# Mutations in a nanobody designed against a Geothermobacter DUF4143 protein

The target is a DUF4143 domain-containing protein from Geothermobacter.

Target sequence: MDFVIENAMGELIGVEVKAAATVQGRDLRGLKRLANVAGKQFRLGVILYDGTETLPLGDRLWAAPLSSLWGG

Starting nanobody, numbered sequentially along the chain: QVQLQESGGGSVQAGGSLKLSCAASGRTDDTLAMGWFRQAPGQDREFVATIQVGGRTYYADSVKGRFTISRDNAKNTGYLQMNSLKPEDTAVYYCAAAEILLPDPSKGYNYWGQGTQVTVSS

Computed backbone of the complex, before any changes:
């Protein structure tokens, strides 16, 4: 888990960064652990990777391109 | 590498149900994307359903609402619950797996089972 962001309502967003064009199952362990521990406070998890597509992973998890930080 | 073994195939009447299983062995410590494909005689193999590494599921339009894919990570086993079966569902069903997120859930699987026959009688 690289970053956790908390809003004013105590909701958590987890961010993982991976310098690779693919996402493997093990890359999601930290985000899944945060979701499990935080329960209802867990809002969203994002793995930022060196791919081109933003993809829903289920369970409030997303894969998004690292480049999306600069465009949006 | 990963070996996949299907089970649960067989014959049922139209409207019936079957539950297919796919046991993975020889695997890494990783969660697998697991998919099901089918092939009827004289047709191309077609995508049926998948559960991706993050848990997201996808279904072919022809099976939505009737089939449910699931996975038991503790048993390294994927399942396809097939309800409201039709004669058109008759095919050999193949389990497939990948260790990575697949941007196109209908392709890119690296591991395949030998297939299990499903026959639906009218």

Every structure and outcome below is a computed prediction, and none rests on a binding measurement.

## CDR3 and the target's Thr22–Gln24 loop

In the first candidate, Ile100Met, the predicted bond with the target is stronger than in the starting design, the initial baseline. The binder's Ile100, in CDR3, rests against target Thr22, whereas methionine also reaches target Gln24, plausibly because its unbranched, flexible chain can lie along the loop.

The pose shifts as well, so the gain may not be purely local. In CDR1, binder Leu32 gains contact with target Val23 and Gln24, and the backbone hydrogen bond of binder Asp29 moves from target Arg29 to Lys32. Binder Asp30 loses its salt bridge and hydrogen bond to target Arg26. This candidate becomes the baseline.

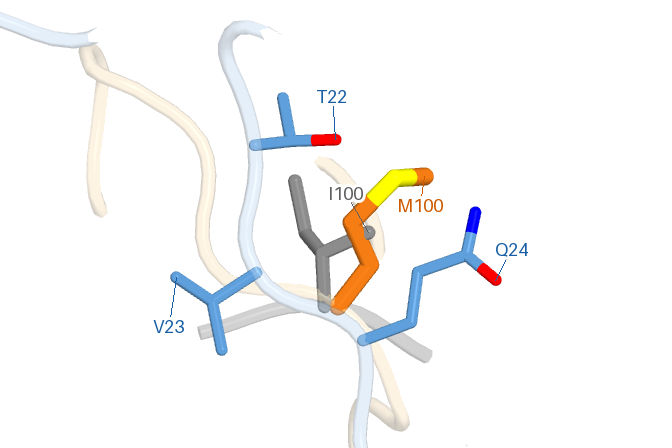
Ile100Met beside target Thr22, Val23 and Gln24, with the old side chain in gray, the new one in orange and the target's residues in blue. Here and below, any dashes link polar atoms that lie close in one sampled model; the text follows the consensus of the predictions, so the two can differ.

## CDR2 and CDR1 at the target's strand and helix

With Gly54Glu, the predicted affinity of the binder for the target falls sharply. The binder's Gly54, in CDR2, only grazes the target strand at Pro56, Leu57 and Gly58. The glutamate candidate has no reliable pose, so its contacts cannot be read. A charged side chain may be hard to accommodate so near the strand, or the loop may depend on backbone angles that glycine adopts most easily.

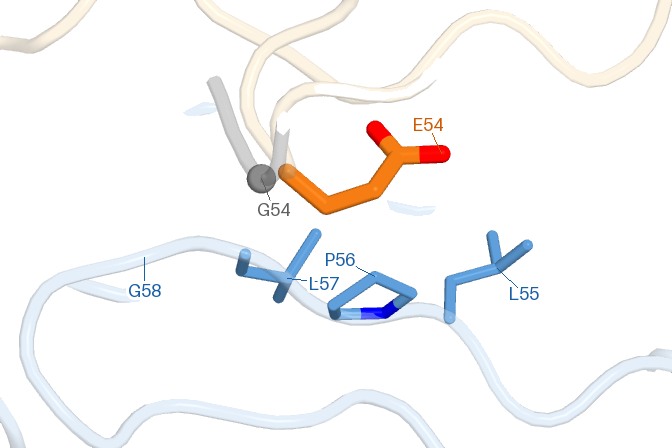
Gly54Glu laid onto the baseline pose, with target Leu55, Pro56, Leu57 and Gly58.

The candidate combining Gly54Leu and Met100Phe is predicted to engage the target far less strongly than the baseline does. Leucine adds bulk beside the target strand, and phenylalanine puts a rigid ring where methionine lies against target Thr22 and Gln24. No dependable pose emerges, and this pairing alone cannot assign the loss to either mutation.

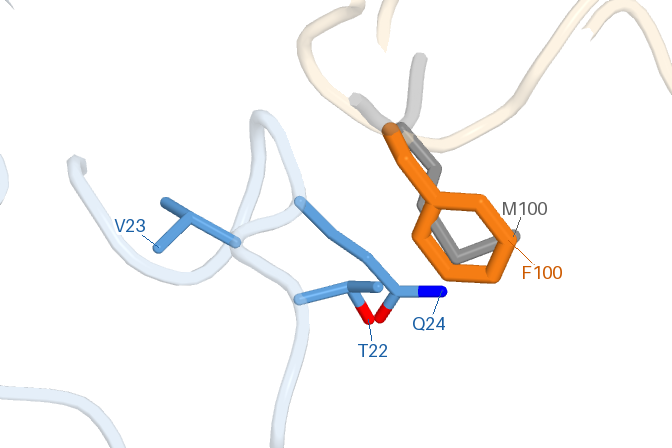
Met100Phe with target Thr22, Val23 and Gln24.

Grafting Leu32Ile and Leu102Ile onto the baseline loosens its predicted grip. Binder Leu32 sits against target Val23, Gln24 and Gly25, where the loop enters the helix, while Leu102 in CDR3 has no lasting target contact. Both mutations keep the size and hydrophobicity of the side chain but move its branch point next to the backbone. That could disturb the fit at position 32 or the shape of CDR3, but the pose is uncertain and the effects cannot be separated.

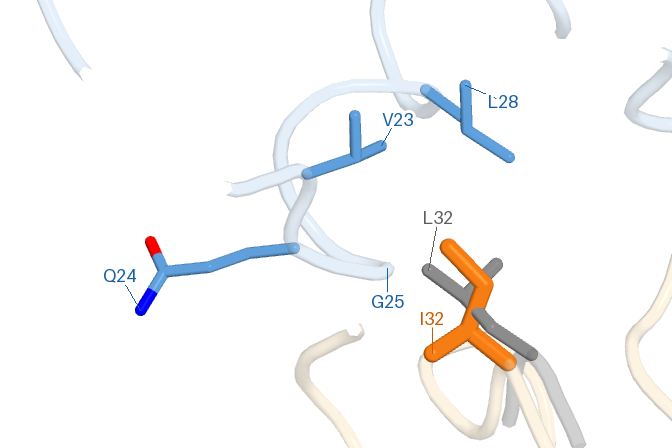
Leu32Ile with target Val23, Gln24, Gly25 and Leu28.

Gly54Ser leaves the predicted hold on the target much looser than the baseline's. The light contact of glycine with target Pro56 to Gly58 gives way to a complex that cannot be placed reliably. Serine is small and neutral, so the charge and length of glutamate are unlikely to be the whole problem at this position.

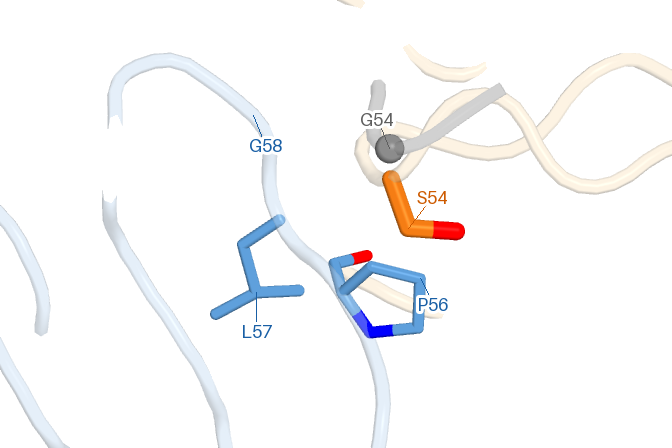
Gly54Ser laid onto the baseline pose, with target Pro56, Leu57 and Gly58.

In the candidate carrying only Gly54Leu, the modelled bond with the target is far weaker than in the baseline. A hydrophobic side chain might seem suited to the neighborhood of target Pro56 and Leu57, yet no settled pose results. This mutation is enough to account for the loss in the earlier pairing with Met100Phe, which leaves the effect of that phenylalanine unknown.

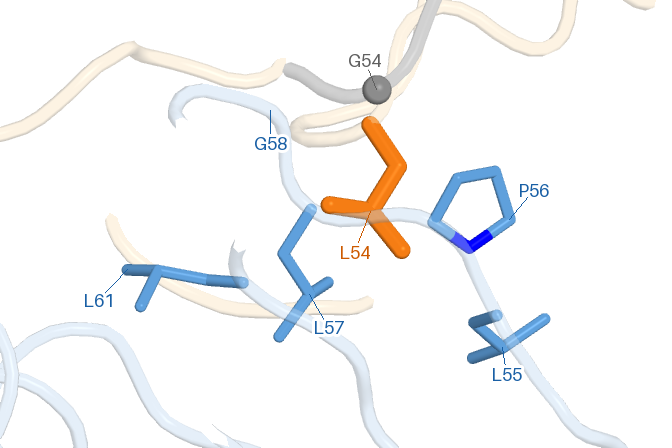
Gly54Leu laid onto the baseline pose, with target Leu55 to Gly58 and Leu61.

With Gly54Met, the computed affinity drops steeply. Methionine can bend around obstacles more readily than leucine, but it too leaves the binder without a credible position on the target. Charged, polar and hydrophobic replacements all fare badly, which suggests that position 54 needs glycine itself, either for close approach to the strand or for the conformation of CDR2.

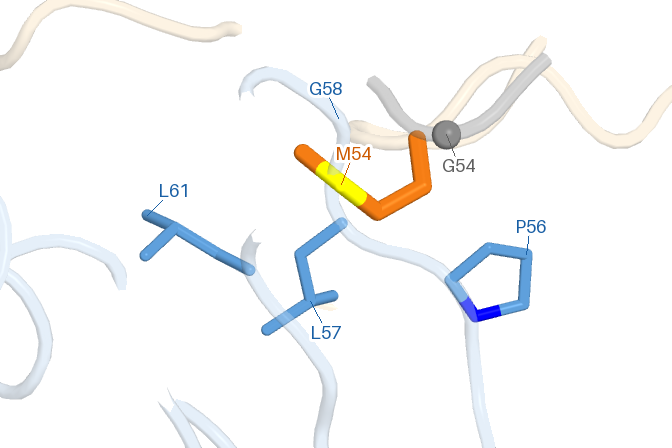
Gly54Met laid onto the baseline pose, with target Pro56, Leu57, Gly58 and Leu61.

The Val53Ile candidate is expected to engage the target less strongly than the baseline does. Binder Val53, next to that glycine, nestles against target Leu57. Isoleucine preserves the hydrophobic chemistry and adds just a methylene group, so the loss may reflect a snug site with little spare room. The new pose is too uncertain to confirm this.

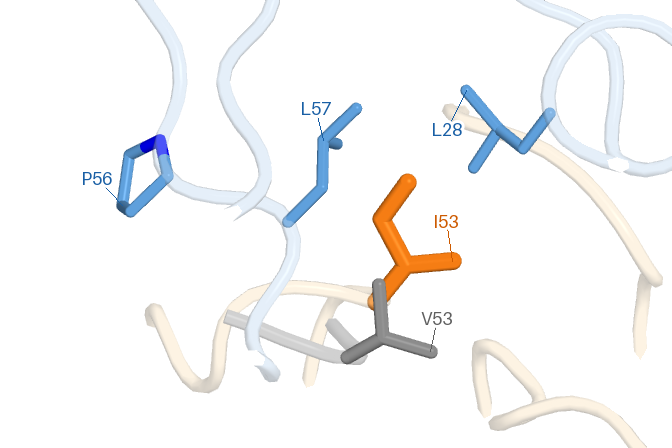
Val53Ile laid onto the baseline pose, with target Leu28, Pro56 and Leu57.

Introducing Leu32Gly greatly loosens the predicted grip on the target. The mutation removes the binder side chain that covers target Val23, Gln24 and Gly25, and no trustworthy pose remains. Lost hydrophobic packing is a likely cause, and glycine may also make CDR1 more mobile.

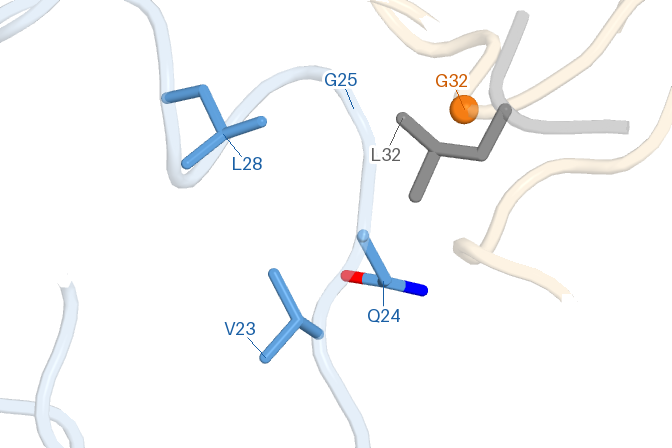
Leu32Gly with target Val23, Gln24, Gly25 and Leu28.

Together, Asp30Val and Gly54Leu leave the modelled hold far looser. In the baseline, binder Asp30 lies against target Gly25 and forms a salt bridge with target Arg29, which valine cannot make. The pose is again unresolved. Because Gly54Leu causes a large loss by itself, the result says little about position 30, and the baseline still carries only Ile100Met.

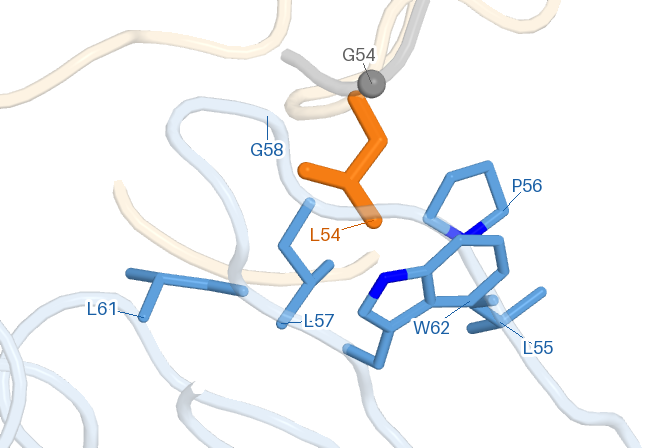
Gly54Leu laid onto the baseline pose, with target Leu55 to Gly58, Leu61 and Trp62.

## The edges of the interface

In the Thr31Leu candidate, the predicted bond with the target is stronger than in the baseline. Neither threonine nor leucine at this CDR1 position keeps up any contact with the target. Elsewhere, binder Arg56 gains a hydrogen bond to the backbone of target Thr54, and binder Met100 loses contact with target Thr22. An indirect effect on the binder's loops is possible, but the contacts do not clearly explain the gain. Thr31Leu joins the baseline.

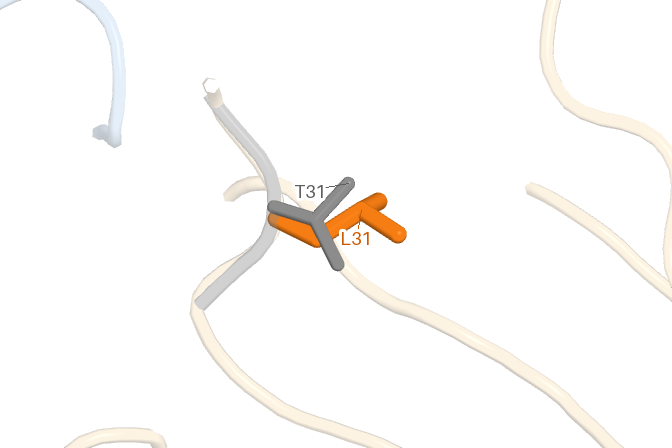
Thr31Leu, with no target residue close enough to be drawn.

With Tyr58Ser, the predicted affinity stays about where it was. Binder Tyr58, in CDR2, merely brushes target Glu53 and Leu55, and the shorter serine makes no persistent contact. Binder Met100 regains target Thr22, while binder Leu101 gains a backbone hydrogen bond to that residue and packing against target Val23. Against this, binder Arg56 loses its hydrogen bond to target Thr54, and binder Leu102 loses a contact it now has with Thr22. These changes may roughly cancel, and the baseline keeps tyrosine.

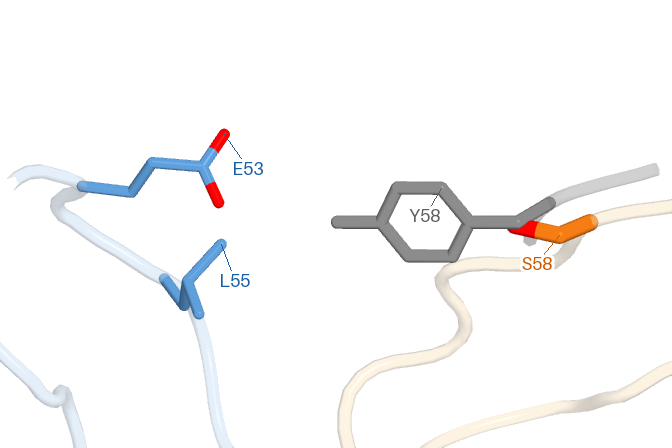
Tyr58Ser with target Glu53 and Leu55.

## CDR3 and CDR2 around target Val23 and Leu55

The Leu102Gly candidate is predicted to engage the target more strongly than the baseline does. Binder Leu102 leans on target Thr22, whereas glycine only skims Ala21 and Thr22. Binder Met100 meanwhile trades its contact with target Gln24 for one with Thr22. Since the gain comes with the removal of a side chain, CDR3 may benefit more from room or backbone freedom here than from the packing of leucine. The mutation is carried forward.

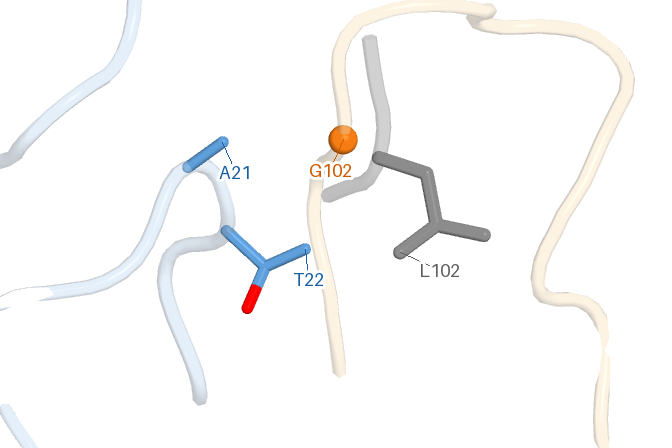
Leu102Gly with target Ala21 and Thr22.

Grafting Leu101Ile onto the baseline leaves its predicted grip essentially unchanged. Binder Leu101 forms a backbone-to-backbone hydrogen bond with target Val23 and rests its side chain on target Leu55. Isoleucine keeps the hydrogen bond but loses the Leu55 contact, which therefore appears dispensable when a similar aliphatic residue fills the site. The baseline retains leucine.

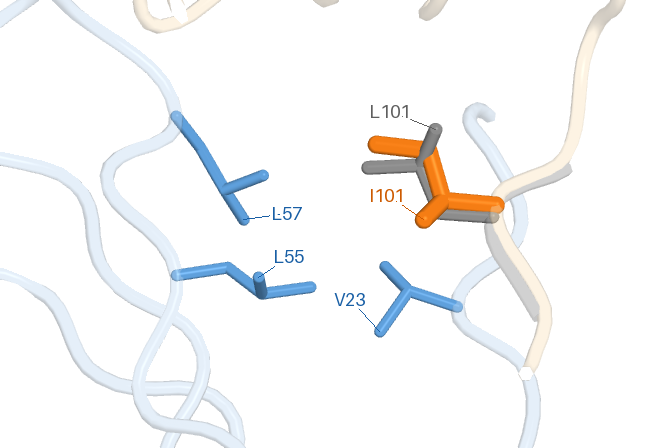
Leu101Ile with target Val23, Leu55 and Leu57.

Arg56Lys leaves the computed hold on the target much as it was. Binder Arg56, in CDR2, forms a salt bridge with target Glu53, donates a hydrogen bond to the backbone of Thr54 and lies along Leu55 and Pro56. Lysine keeps the positive charge but makes only a glancing contact with Leu55. The contacts do not explain why so much can be lost at so little cost, although exposed polar interactions often contribute little because water competes for them. Arginine stays.

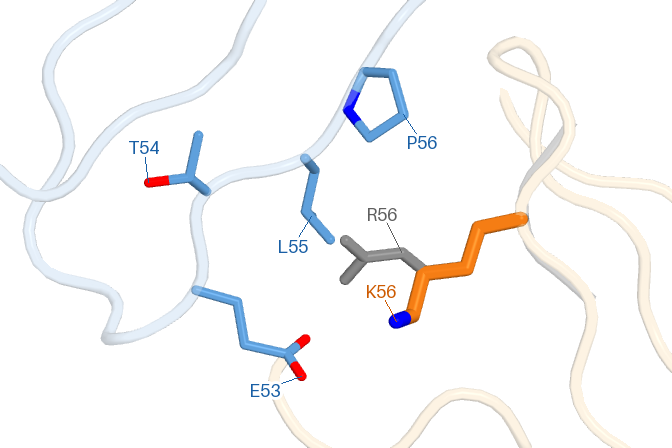
Arg56Lys with target Glu53, Thr54, Leu55 and Pro56.

In the candidate with Leu32Glu and Leu101Tyr, the predicted bond with the target is far weaker than in the baseline. Glutamate brings a charge to the site where binder Leu32 covers target Val23 to Gly25, and tyrosine brings a large polar ring to the site beside target Val23 and Leu55. Either could disrupt hydrophobic packing, but no convincing pose is obtained and their contributions remain unresolved.

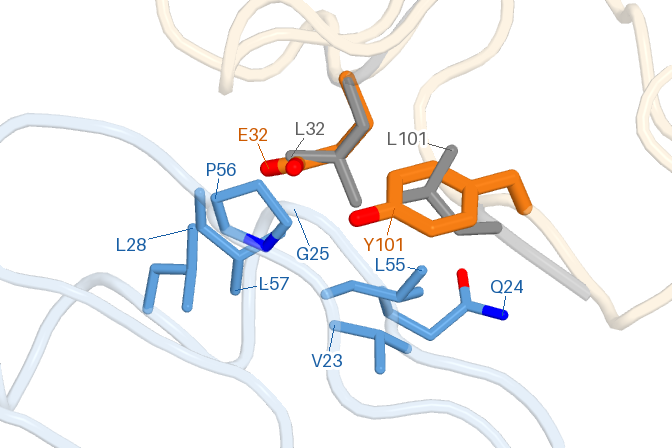
Leu32Glu and Leu101Tyr laid onto the baseline pose, with target Val23 to Gly25, Leu28 and Leu55 to Leu57.

With Leu101His, the expected affinity falls by a wide margin. Histidine preserves both the backbone hydrogen bond to target Val23 and the contact with target Leu55, so the contacts alone do not account for the loss. One possibility is that burying a polar imidazole among hydrophobic residues carries a cost that neither leucine nor isoleucine pays.

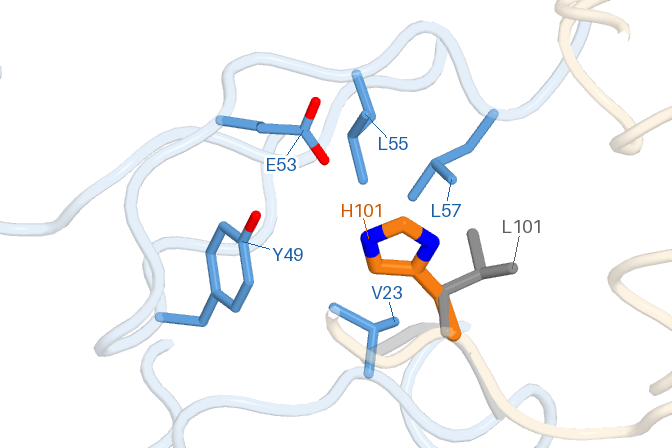
Leu101His with target Val23, Tyr49, Glu53, Leu55 and Leu57.

The candidate combining Gln52Tyr and Leu101Ile is predicted to engage the target more strongly than the baseline does. In CDR2, binder Gln52 scarcely reaches target Leu55, whereas tyrosine sets a broad aromatic surface against it. Binder Ile101 gives up Leu55, keeps its backbone hydrogen bond to target Val23 and now also packs against that valine.

Elsewhere, binder Tyr58 gains a hydrogen bond to target Glu53, binder Met100 recovers target Gln24 and binder Pro103 meets target Ala21. A close approach of like charges, binder Arg27 and target Arg29, also disappears. Leu101Ile alone is neutral on the same baseline, which points to Tyr52 as the source of the gain, perhaps in cooperation with isoleucine. Both mutations enter the baseline.

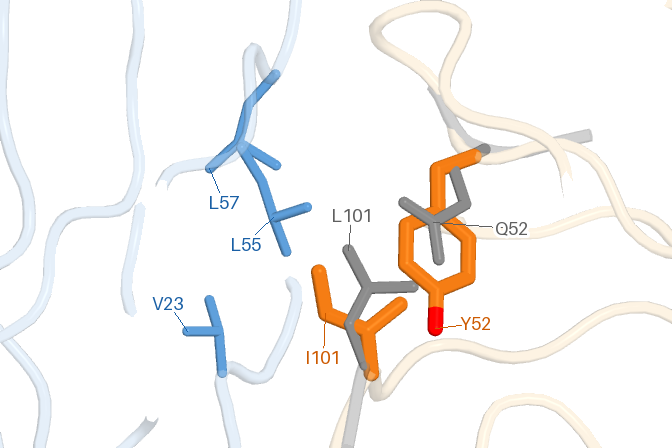
Gln52Tyr and Leu101Ile with target Val23, Leu55 and Leu57.

## The target's charged residues Arg29 and Glu53

Adding Asp30Tyr and Tyr58Lys to the baseline loosens its predicted grip. At binder position 30, tyrosine lies against target Arg26 and Arg29, replacing the aspartate's contact with Gly25 and its salt bridge to Arg29. At binder position 58, lysine exchanges a hydrogen bond to target Glu53 for a salt bridge, and binder Ile101 also gains contact with target Leu55. The new interactions may fail to repay the loss of an acidic partner for the basic helix, but neither mutation is tested alone. Both are left behind.

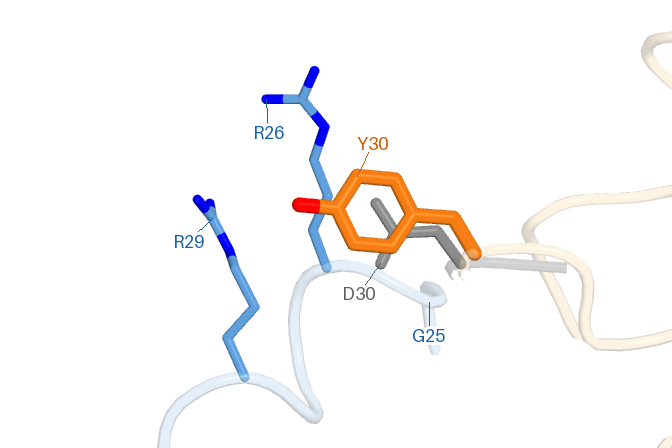
Asp30Tyr with target Gly25, Arg26 and Arg29.

## The resulting complex

The best design overall carries Thr31Leu, Gln52Tyr, Ile100Met, Leu101Ile and Leu102Gly. It is predicted to bind far more strongly than the starting nanobody, and its interface is modelled with confidence.

Final sequence: QVQLQESGGGSVQAGGSLKLSCAASGRTDDLLAMGWFRQAPGQDREFVATIYVGGRTYYADSVKGRFTISRDNAKNTGYLQMNSLKPEDTAVYYCAAAEMIGPDPSKGYNYWGQGTQVTVSS

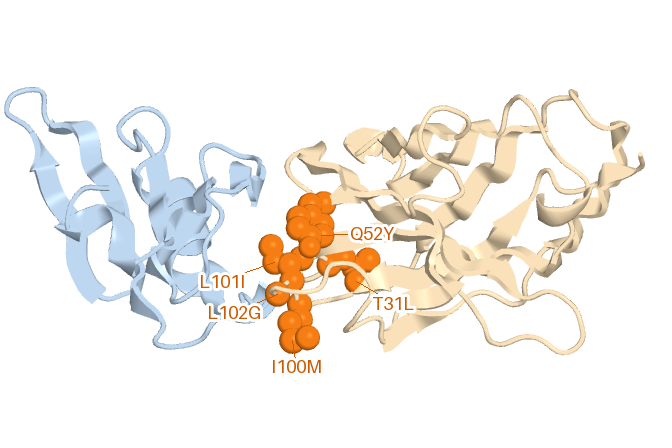
The whole final complex, with the target in pale blue, the binder in pale orange and the side chains that differ from the start as orange spheres.

## What the target asks of a binder

The predictions favor a binder that pairs its backbone with the target's Val23–Gly25 segment and surrounds it with largely aliphatic side chains. In the final model, binder Glu99 and Ile101 form backbone hydrogen bonds with target Gly25 and Val23, respectively. Leucine is favored at binder position 32, flexible methionine over isoleucine at 100, and isoleucine or leucine at 101. Glycine is preferred to leucine at 102, next to the contact between binder Pro103 and target Ala21. Leucine is also preferred to threonine at 31, without a direct contact to explain it.

Along the target strand, the predictions favor tyrosine at binder position 52 against Leu55, together with Ile101, and a compact valine at 53 against Leu57, followed by glycine at 54. The polar contacts with target Glu53 seem more forgiving, since Arg56Lys and Tyr58Ser are each about neutral where tested. At the helix, binder Asp29 makes a backbone hydrogen bond to target Lys32, and Asp30 appears worth keeping opposite target Arg29, although the evidence comes only from paired mutations.

The changes most clearly disfavored in the predictions are any of the tested side chains at binder position 54, removal of the side chain at 32 and histidine at 101, with a smaller penalty for enlarging Val53 to isoleucine.